Target: Probable glutathione S-transferase, from Bacteria

Target sequence: MITLYTWGTPNGRKISIALEELGLDYTVRPIDITRGEQHEAGFVALSPNNKIPVLVDDEGPGGAPITLIESGAILIYLAEKHGQLLSAEPRERLETLQWLMLQMGSIGPMLGQAHHFLRFAPDVIPYAIDRYSKEAVRLYGVLNTRLAGRDWLAGAAYSIADIATWPWIDRHKWQGIDLARYPEVKRWYETIAARPAVQRGMEVPR

Starting binder: GDDYYDDEEDFEFRAYRIFLRFVFKYFDDGEDEDEEDLDKAFEMVDEFVEALMEGDEDKMKEIFKEYGLSEDAFEKVMKYFR

Co-folded model of the target and the binder:
Amino acid sequence: MITLYTWGTPNGRKISIALEELGLDYTVRPIDITRGEQHEAGFVALSPNNKIPVLVDDEGPGGAPITLIESGAILIYLAEKHGQLLSAEPRERLETLQWLMLQMGSIGPMLGQAHHFLRFAPDVIPYAIDRYSKEAVRLYGVLNTRLAGRDWLAGAAYSIADIATWPWIDRHKWQGIDLARYPEVKRWYETIAARPAVQRGMEVPR
Amino acid sequence: GDDYYDDEEDFEFRAYRIFLRFVFKYFDDGEDEDEEDLDKAFEMVDEFVEALMEGDEDKMKEIFKEYGLSEDAFEKVMKYFR
Repeated sequence: MITLYTWGTPNGRKISIALEELGLDYTVRPIDITRGEQHEAGFVALSPNNKIPVLVDDEGPGGAPITLIESGAILIYLAEKHGQLLSAEPRERLETLQWLMLQMGSIGPMLGQAHHFLRFAPDVIPYAIDRYSKEAVRLYGVLNTRLAGRDWLAGAAYSIADIATWPWIDRHKWQGIDLARYPEVKRWYETIAARPAVQRGMEVPR
Repeated sequence: GDDYYDDEEDFEFRAYRIFLRFVFKYFDDGEDEDEEDLDKAFEMVDEFVEALMEGDEDKMKEIFKEYGLSEDAFEKVMKYFR
């Protein structure tokens, strides 16, 4: 039994997409972060950082239950356990992990800041808007260059690097980004958007 | 990346995003995937930045009025460019 604690955010959507791509059965436990449910003691006991997603697998390593936090770690776990979405070939595996770490350390945090200061900040803060919008543009440029001549961010096949990145690119409008300026990202984005598993995963928890 | 833009391109980049922040405040209904509100926001910002680059303050005021934004909001946003 796999239980996914999630909400309709890019980080949560990484895991529901991966579960759908792997054809796995799972139970969804919505954690409504708009109502502060991530701060409830029952959830904090599972996630010390009070963040979604959290995955509980009753059949973890050695057949024992495991609780996992951090979307990147969860993606690696699922891919290795099921033998898909992360190449076992050492060089391709490292390539995939690099682009996964770029998503975890740069794309998610920096695009999240751009989204925050463009959408949610209580005032207009020109320095922050400029700083994070320029970083967003730079990161979309990095992705666009990477995808020139490549179907996927890493290796020869669709992987957890793509799955981790795609939900964040889906929010491009809130980040002040016009995808038409990044044609290789746009092509990659549309290819992945057409996958039935992605469409199903993007409906979770809703 | 942020070493150099030509002066007009750099000004337009900042103006676009400052105005986008103001517009999001008025069109954001709290839903992440409301394409109609986002499309309206981008349409208004496109029109407003075009008028700003032309120096047409009367048109900028008309745009604010057409989209239901107050004269007080207009004066607040214009402080970033005066």

Every structure and outcome here is computed by a structure prediction model, and none has been checked by experiment.

## Mutant 1: Phe13 to Val and Asp32 to Glu

Would you be so kind as to tell me whether the mutant with Phe13 to Val and Asp32 to Glu binds the target more tightly or more loosely than its parent, the starting design?

Result: Much more loosely, by prediction. In the parent, binder Phe13, in helix 1, rests against target Ser133, Lys134 and Val137. Binder Asp32, in a loop, forms salt bridges with target Arg119 and Arg171, and its backbone hydrogen-bonds to target Trp174. The mutant has no placement clear enough to show what replaces these contacts. Val is much smaller than Phe, so lost contact area is a reasonable inference, but Glu32 arrives at the same time and the two effects can't be separated. The starting design remains the parent.

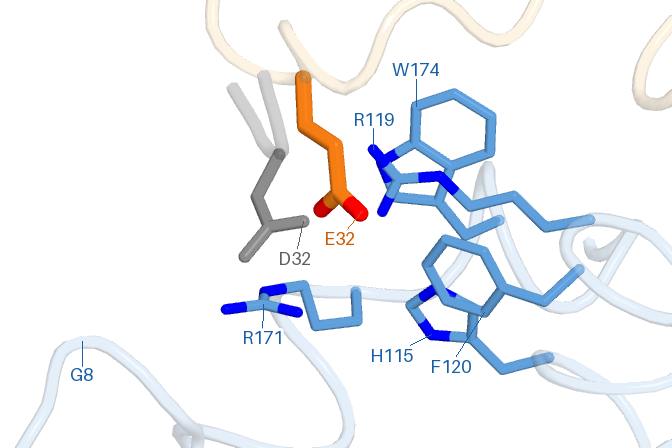
Close-up of Asp32 to Glu, with the mutant laid onto the parent's pose, near target Arg119, Arg171 and Trp174; the old side chain is gray, the new one orange and the target's residues blue. In every panel, a dashed line is a polar contact in that particular model; the description keeps to bonds found in a majority of the models.

## Mutant 2: Phe22 to Tyr and Phe24 to Tyr

Say we engineered Phe22 to Tyr and Phe24 to Tyr into the binder. Gain, loss, or no real change in binding?

Result: A predicted loss. Both residues lie in helix 1. In the parent, binder Phe22 touches target Val124, while binder Phe24 covers target Leu118, Arg119 and Trp174. The mutant's own contacts can't be read with confidence. Each Tyr keeps the aromatic ring but adds a polar hydroxyl, which may sit poorly against nonpolar neighbors. That is an inference, and it doesn't say which of the two substitutions matters more. The starting design stays the parent.

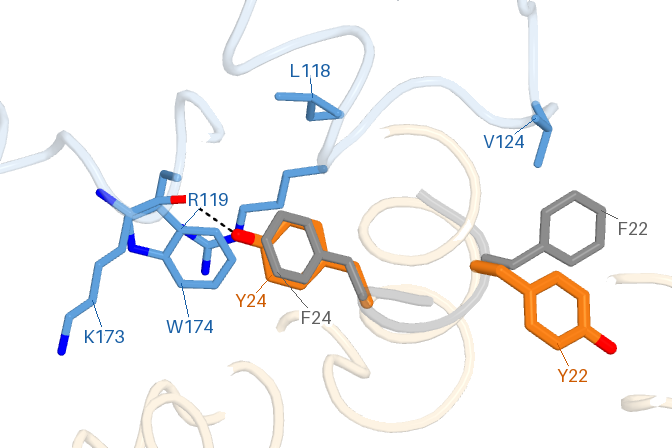
Close-up of Phe22 to Tyr and Phe24 to Tyr, with target Leu118, Arg119, Val124 and Trp174.

## Mutant 3: Leu38 to Glu

Evaluate Leu38 to Glu: better binder, worse binder, or equivalent?

Result: A far worse binder, according to the model. Binder Leu38, in helix 2, lies against target Lys173 and Trp174 in the parent. With Glu there, no trustworthy arrangement emerges. An acid might be expected to welcome Lys173, but any such attraction evidently doesn't rescue the mutant. The likely reason is that a charged side chain is a poor partner for the broad, largely nonpolar ring of Trp174. This is a single substitution, so the predicted loss belongs to it alone. The parent is unchanged.

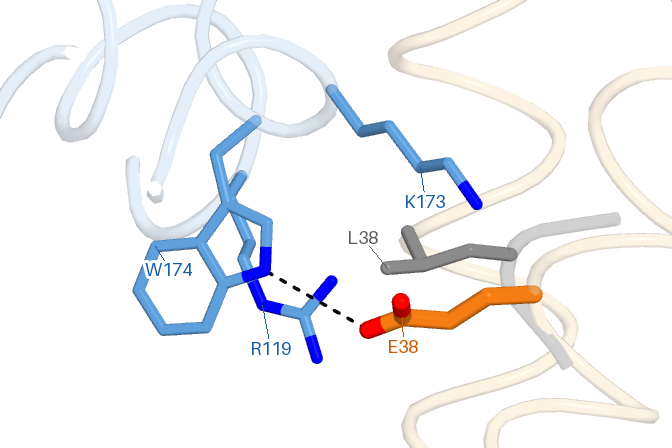
Close-up of Leu38 to Glu, with target Arg119, Lys173 and Trp174.

## Mutant 4: Asp2 to His and Arg14 to Tyr

Is binding impaired by Asp2 to His together with Arg14 to Tyr?

Result: Not at all; it is predicted to improve. Binder residue 2, in the leading loop, has no steady contact with the target either before or after. Binder residue 14, in helix 1, changes partners: Arg14 lies against target Asp130, whereas Tyr14 rests on target Pro126. Elsewhere, binder Glu33 gains a salt bridge with target Arg13, while binder Tyr5 and Asp10 both lose their contacts with target Lys134. An aromatic ring against a proline is a favorable pairing, which may help, though the two substitutions aren't tested apart. This mutant becomes the parent.

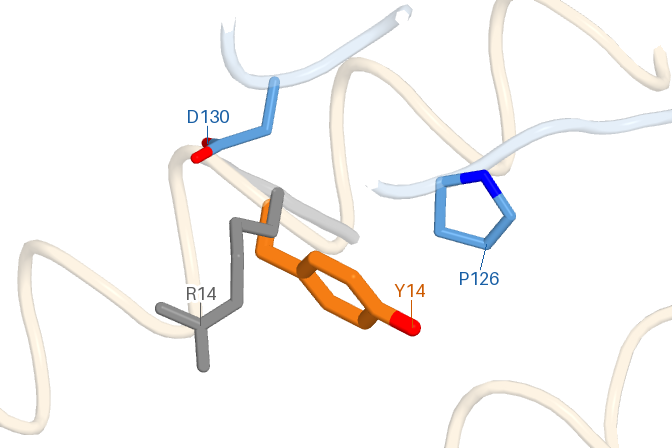
Close-up of Arg14 to Tyr, with target Pro126 and Asp130.

## Mutant 5: Asp28 to Glu and Asp39 to Trp

Is it true that Asp28 to Glu plus Asp39 to Trp would leave binding to the target unaffected?

Result: No, binding is predicted to drop sharply. In the parent, binder Asp28, in a loop, touches target Arg119 and Trp174 and forms a salt bridge with that arginine. Binder Asp39, in helix 2, forms a salt bridge with target Lys173. The mutant's interface is too uncertain to describe. One inference is that Trp is simply too bulky for a place held by a small acid. Glu28 changes alongside it, however, so the blame can't be assigned. The parent from mutant 4 carries on.

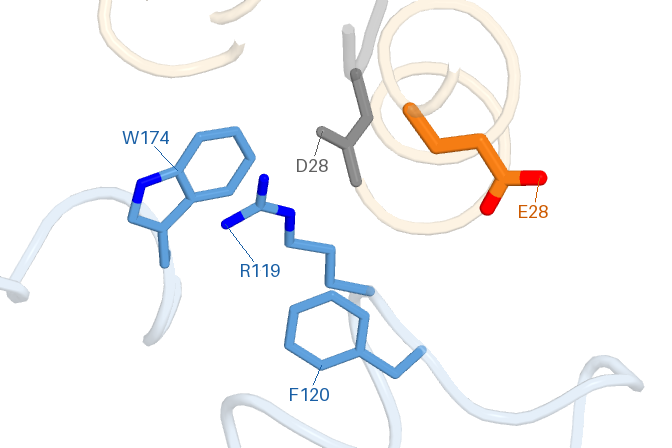
Close-up of Asp28 to Glu, with target Arg119, Phe120 and Trp174.

## Mutant 6: Phe24 to Asn and Glu33 to Phe

Would you kindly say whether Phe24 to Asn with Glu33 to Phe makes the binder hold the target more tightly or more loosely than the parent does?

Result: More loosely, the model predicts. In the parent, binder Phe24 covers target Leu118 and Trp174, and binder Glu33, in a loop, forms a salt bridge with target Arg13. Neither new side chain has a dependable position. Asn is small and polar, so it probably makes a weak substitute for Phe beside Leu118 and Trp174. Phe33, for its part, can't form the salt bridge. Either change could contribute, and the pair doesn't reveal the balance. The parent stays as it is.

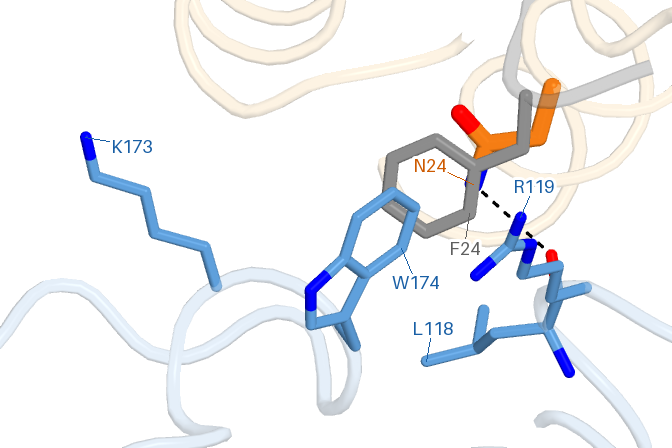
Close-up of Phe24 to Asn, with target Leu118, Arg119, Lys173 and Trp174.

## Mutant 7: Phe13 to Met

Say Phe13 to Met goes into the binder. Gain, loss, or no real change?

Result: A loss, as predicted. Binder Phe13 lies against target Ser133, Lys134 and Val137 in the parent, and Met13 keeps no steady contact with the target at all. Binder Arg17, one turn further along helix 1, also loses its contact with target Leu118. A plausible inference is that the long, flexible Met chain doesn't settle where the rigid ring does. As the only substitution, it accounts for the whole predicted change. The parent is kept.

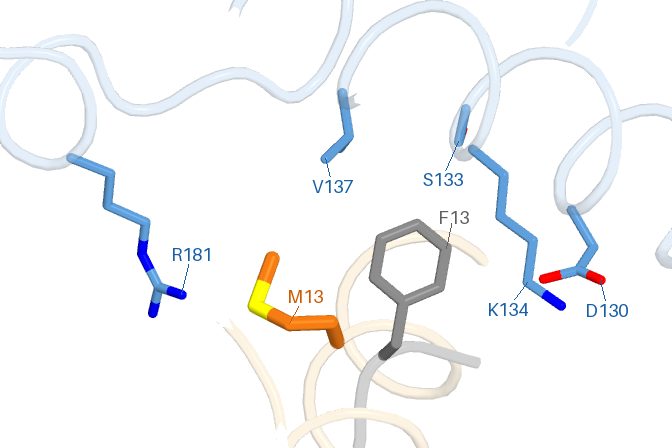
Close-up of Phe13 to Met, with target Ser133, Lys134 and Val137.

## Mutant 8: Phe24 to Glu

Evaluate Phe24 to Glu: better binder, worse binder, or equivalent?

Result: A much worse binder in the prediction. The parent's Phe24 covers target Leu118 and Trp174, and the model finds no reliable position for Glu24. The probable reason is polarity: a charged group gains little beside a leucine and a tryptophan, and it gives up the nonpolar contact that Phe provides. Nothing else changes in this mutant, so it is clear evidence against an acid at binder position 24. The parent remains in place.

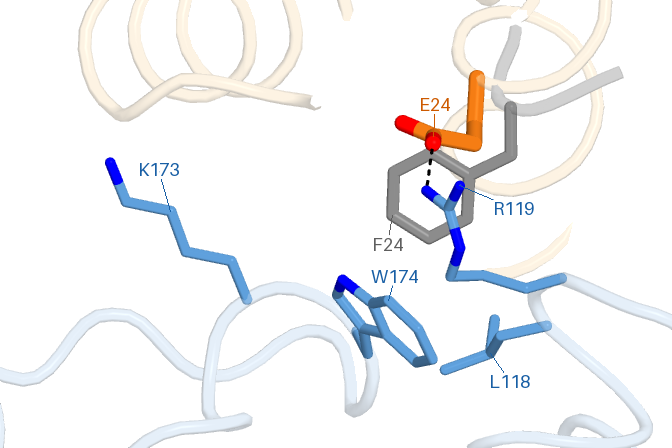
Close-up of Phe24 to Glu, with target Leu118, Arg119, Lys173 and Trp174.

## Mutant 9: Phe13 to Leu and Glu33 to Leu

Is binding impaired by Phe13 to Leu combined with Glu33 to Leu?

Result: Yes, severely impaired, according to the prediction. The parent has binder Phe13 on target Ser133, Lys134 and Val137, and binder Glu33 in a salt bridge with target Arg13. Where the two leucines end up is unclear. Leu33 has no charge to offer Arg13, which may be part of the cost, but Leu13 changes a second contact region at the same time. The result therefore doesn't condemn Leu13 by itself. The parent is retained.

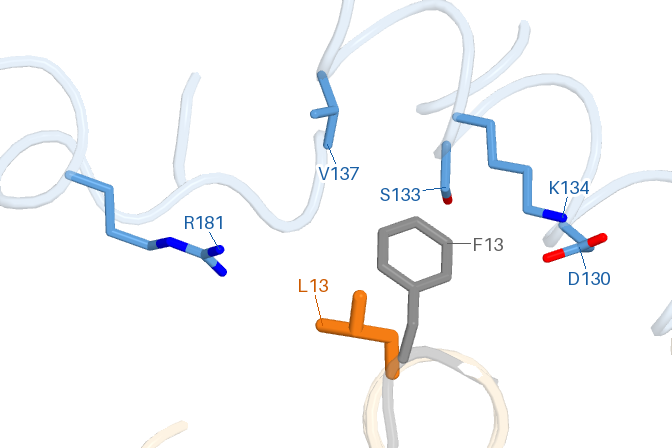
Close-up of Phe13 to Leu, with target Asp130, Ser133, Lys134 and Val137.

## Mutant 10: Phe24 to Leu and Asp32 to Gln

Is it true that Phe24 to Leu and Asp32 to Gln, made together, would leave binding unaffected?

Result: No, the model expects binding to drop. In the parent, binder Phe24 covers target Leu118 and Trp174. Binder Asp32 forms salt bridges with target Arg119 and Arg171, and its backbone hydrogen-bonds to Trp174. The mutant's replacement contacts are not resolved. Gln is neutral, so it can't keep the two salt bridges, a likely cost. Leu24 is also smaller than Phe and has no ring, and the shares of the loss stay unknown. The parent doesn't change.

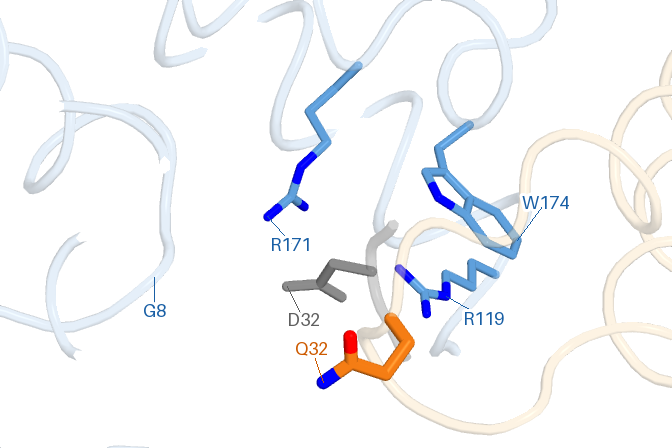
Close-up of Asp32 to Gln, with target Arg119, Arg171 and Trp174.

## Mutant 11: Asp28 to Thr and Asp39 to Lys

Could you tell me whether Asp28 to Thr with Asp39 to Lys binds more tightly or more loosely than the parent?

Result: Neither; it is predicted to bind about as well. Binder Thr28 still touches target Trp174 but loses Asp28's contact and salt bridge with target Arg119. Binder Lys39 has no steady contact, so the salt bridge between Asp39 and target Lys173 goes too. Binder Asp32 loses its backbone hydrogen bond to Trp174 and its packing against Arg171, and Glu33 loses its salt bridge with Arg13. With so much given up, a drop would seem natural, and the contacts don't explain why none appears. The mutant isn't adopted.

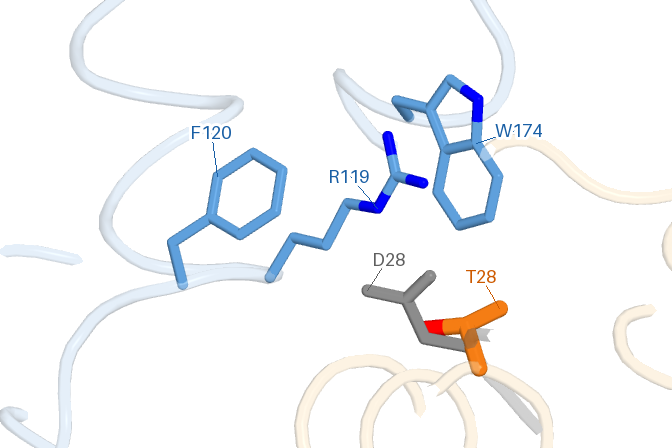
Close-up of Asp28 to Thr, with target Arg119, Phe120 and Trp174.

## Mutant 12: Phe13 to Ile and Glu31 to Gly

Say the binder carries Phe13 to Ile and Glu31 to Gly. Gain, loss, or no real change?

Result: A large predicted loss. Binder Phe13 has its usual contacts with target Ser133, Lys134 and Val137 in the parent, while binder Glu31, in a loop, only grazes target Arg119 and Trp174. The mutant gives no firm picture of either new residue. Gly removes a negative charge and makes the loop more flexible, which may hurt, but Ile13 also replaces a well-packed ring. The two causes can't be told apart. The parent holds.

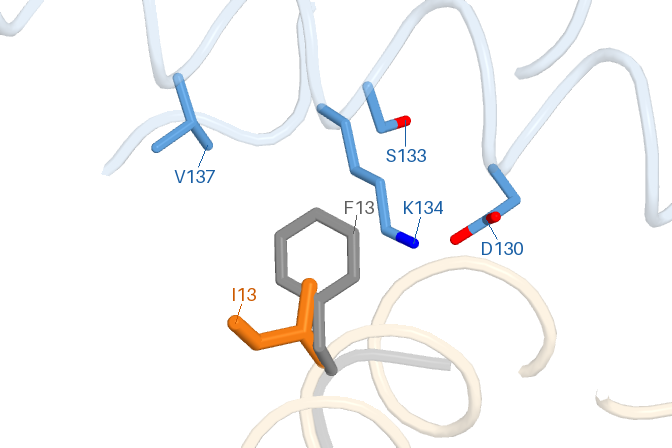
Close-up of Phe13 to Ile, with target Ser133, Lys134 and Val137.

## Mutant 13: Arg17 to Phe

Evaluate Arg17 to Phe: better binder, worse binder, or equivalent?

Result: A better binder, the model predicts. In the parent, binder Arg17, in helix 1, touches target Leu118, Ile129 and Ser133, and its side chain hydrogen-bonds to the backbone of target Gly176. Phe17 gives up that hydrogen bond and the Ile129 contact, but it keeps Leu118 and Ser133 and packs against Gly176. Binder Leu20 now reaches Gly176 as well, while Glu33 loses its salt bridge with Arg13. The inference is that a nonpolar ring suits this patch better than a charged chain. This single substitution earns the credit, and the mutant becomes the parent.

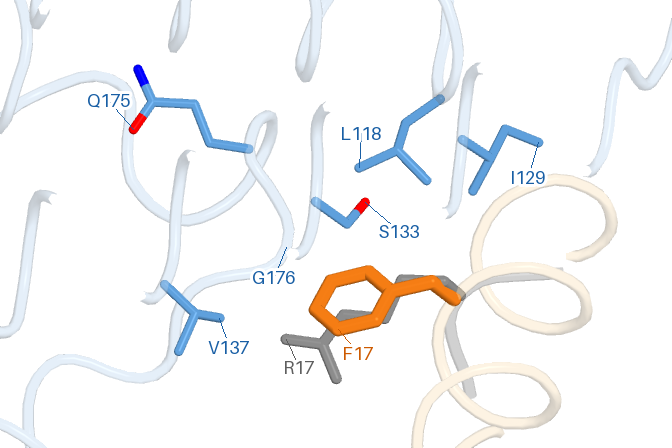
Close-up of Arg17 to Phe, with target Leu118, Ile129, Ser133 and Gly176.

## Mutant 14: Phe13 to Leu and Phe24 to Tyr

Is binding impaired by Phe13 to Leu with Phe24 to Tyr?

Result: No, it is preserved in the prediction. Binder Leu13 keeps only target Lys134 from Phe13's contacts. Binder Tyr24 holds Leu118, adds Arg119, and swaps its contact with Trp174 for a side-chain hydrogen bond to the backbone of Lys173. Binder His2 and Tyr5 now reach Lys134, and Tyr4 reaches Arg138. Against that, Arg21 loses a hydrogen bond to the backbone of Arg119, and Asp28 no longer packs against Arg119 or Trp174. Gains and losses may roughly cancel. The parent from mutant 13 stays.

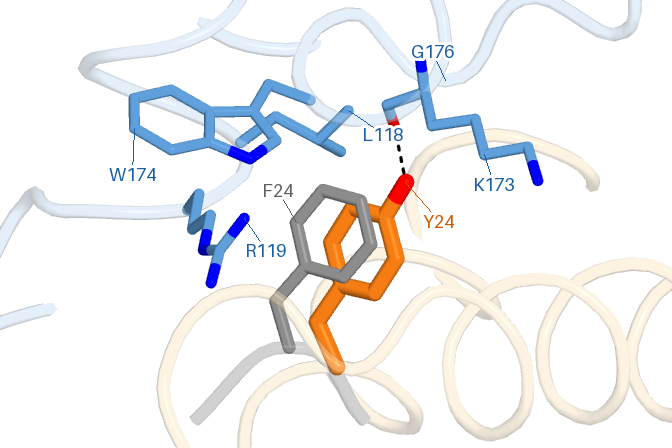
Close-up of Phe24 to Tyr, with target Leu118, Arg119, Lys173 and Trp174.

## Mutant 15: Tyr5 to Phe

Is it true that Tyr5 to Phe would leave binding to the target unaffected?

Result: Yes, essentially unaffected, by prediction. Binder residue 5, in the leading loop, has no steady contact with the target in the parent or in the mutant. The only recorded shift is that binder Phe17 now also touches target Val137. Removing a hydroxyl that isn't engaged with the target should cost little, which fits the result. The parent keeps Tyr5.

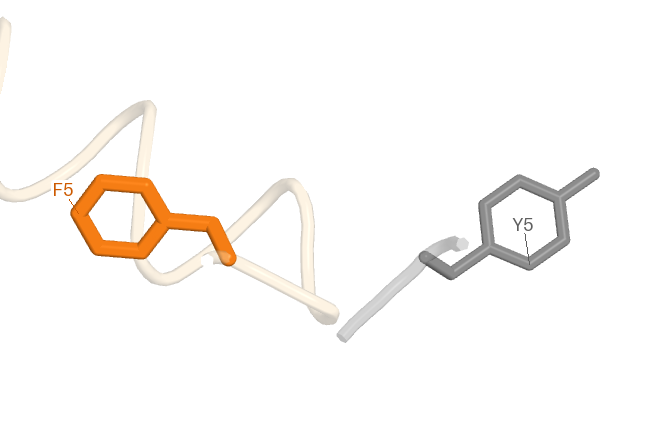
Close-up of Tyr5 to Phe, with the old binder laid onto the new pose and no target residue near enough to be drawn.

## Mutant 16: Phe13 to Leu and Phe19 to Ala

May I ask whether Phe13 to Leu with Phe19 to Ala binds the target more tightly or more loosely than the parent?

Result: More tightly, the model predicts. Binder Leu13 touches target Lys134 but no longer Ser133 or Val137. Binder residue 19, also in helix 1, has no steady target contact as Phe or as Ala. The gains lie nearby: Tyr5 packs against Lys134, and Asp10 forms a salt bridge with it, along with a hydrogen bond from its own backbone. Perhaps the smaller Leu leaves more room around Lys134, but the role of Ala19 is unknown. This mutant becomes the parent.

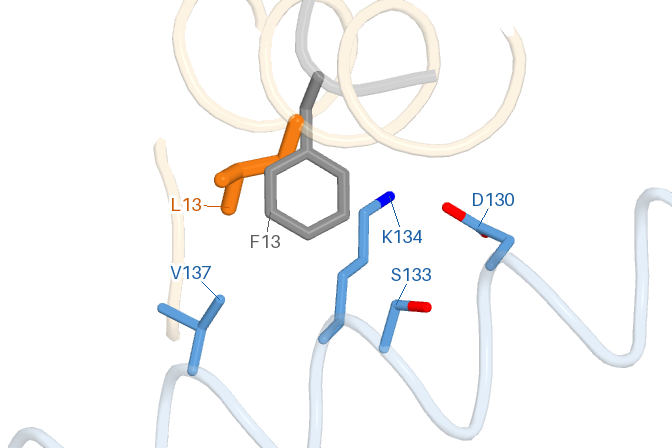
Close-up of Phe13 to Leu, with target Ser133, Lys134 and Val137.

## Mutant 17: Glu35 to Arg and Phe42 to Ile

Say we put Glu35 to Arg and Phe42 to Ile into the binder. Gain, loss, or no real change in binding?

Result: A predicted gain. In the parent, binder Glu35, in a loop, packs against target Lys173, and binder Phe42, in helix 2, touches Lys173, Gly176 and Ile177. Arg35 makes no steady contact, as might be expected when it shares Lys173's positive charge, and Ile42 keeps only Lys173. Meanwhile binder Asp34 gains a salt bridge with Lys173, Leu20 reaches Leu118, and Phe24 reaches Arg119. Leu38 loses its contact with Lys173. Which substitution drives the gain is not settled. This mutant replaces its parent.

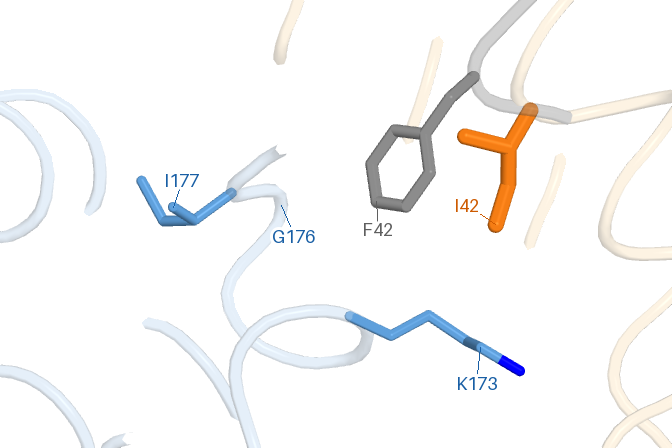
Close-up of Phe42 to Ile, with target Lys173, Gly176 and Ile177.

## The best design

Which design stands as the overall best? It is mutant 17, predicted to be far better than the starting design, with a confidently modelled interface. It carries His2, Leu13, Tyr14, Phe17, Ala19, Arg35 and Ile42.

Final binder: GHDYYDDEEDFELYAYFIALRFVFKYFDDGEDEDREDLDKAIEMVDEFVEALMEGDEDKMKEIFKEYGLSEDAFEKVMKYFR

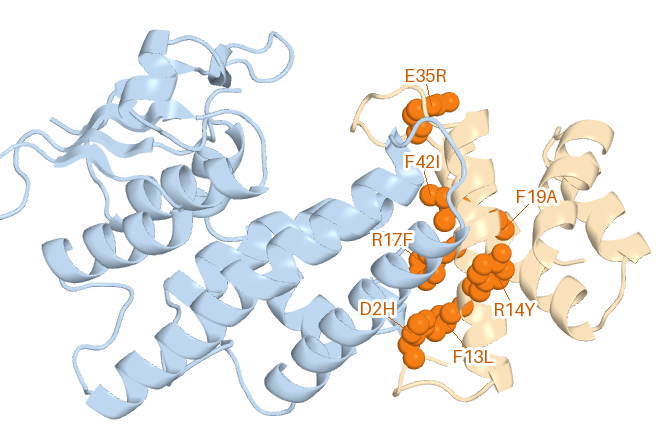
The whole final complex, with the target in pale blue, the binder in pale orange and the side chains that differ from the starting design as orange spheres.

## What does this target want from a binder?

The predictions favor a nonpolar core with acids around it. At binder position 24, Phe covers target Leu118 and Trp174. Glu alone is strongly disfavored there, Asn and Leu fare worse in pairs, and Tyr is tolerated in one pair but not in another. Position 38 favors Leu against Trp174, not Glu. Position 17 favors Phe over Arg beside Leu118 and Gly176. Tyr14, near Pro126, and Ile42, on Lys173, belong to improved pairs, so their own shares are unproven.

Position 13 depends on its surroundings. Met alone is worse, and Val and Ile fail in pairs. Leu fails with Leu33, is neutral with Tyr24 and succeeds with Ala19.

The target's basic residues offer partners for acids: in the final model, Asp10 pairs with Lys134, Asp28 with Arg119, Asp32 with Arg119 and Arg171, and Asp34 and Asp39 with Lys173. Keeping Asp32 looks prudent, though both of its substitutions were tested in pairs. Asp28 and Asp39 aren't strictly required, since Thr28 with Lys39 is predicted to hold steady, whereas Glu28 with Trp39 is not.

What is best avoided, then, is charge against the Leu118 and Trp174 surface, and the assumption that more contacts always mean stronger predicted binding.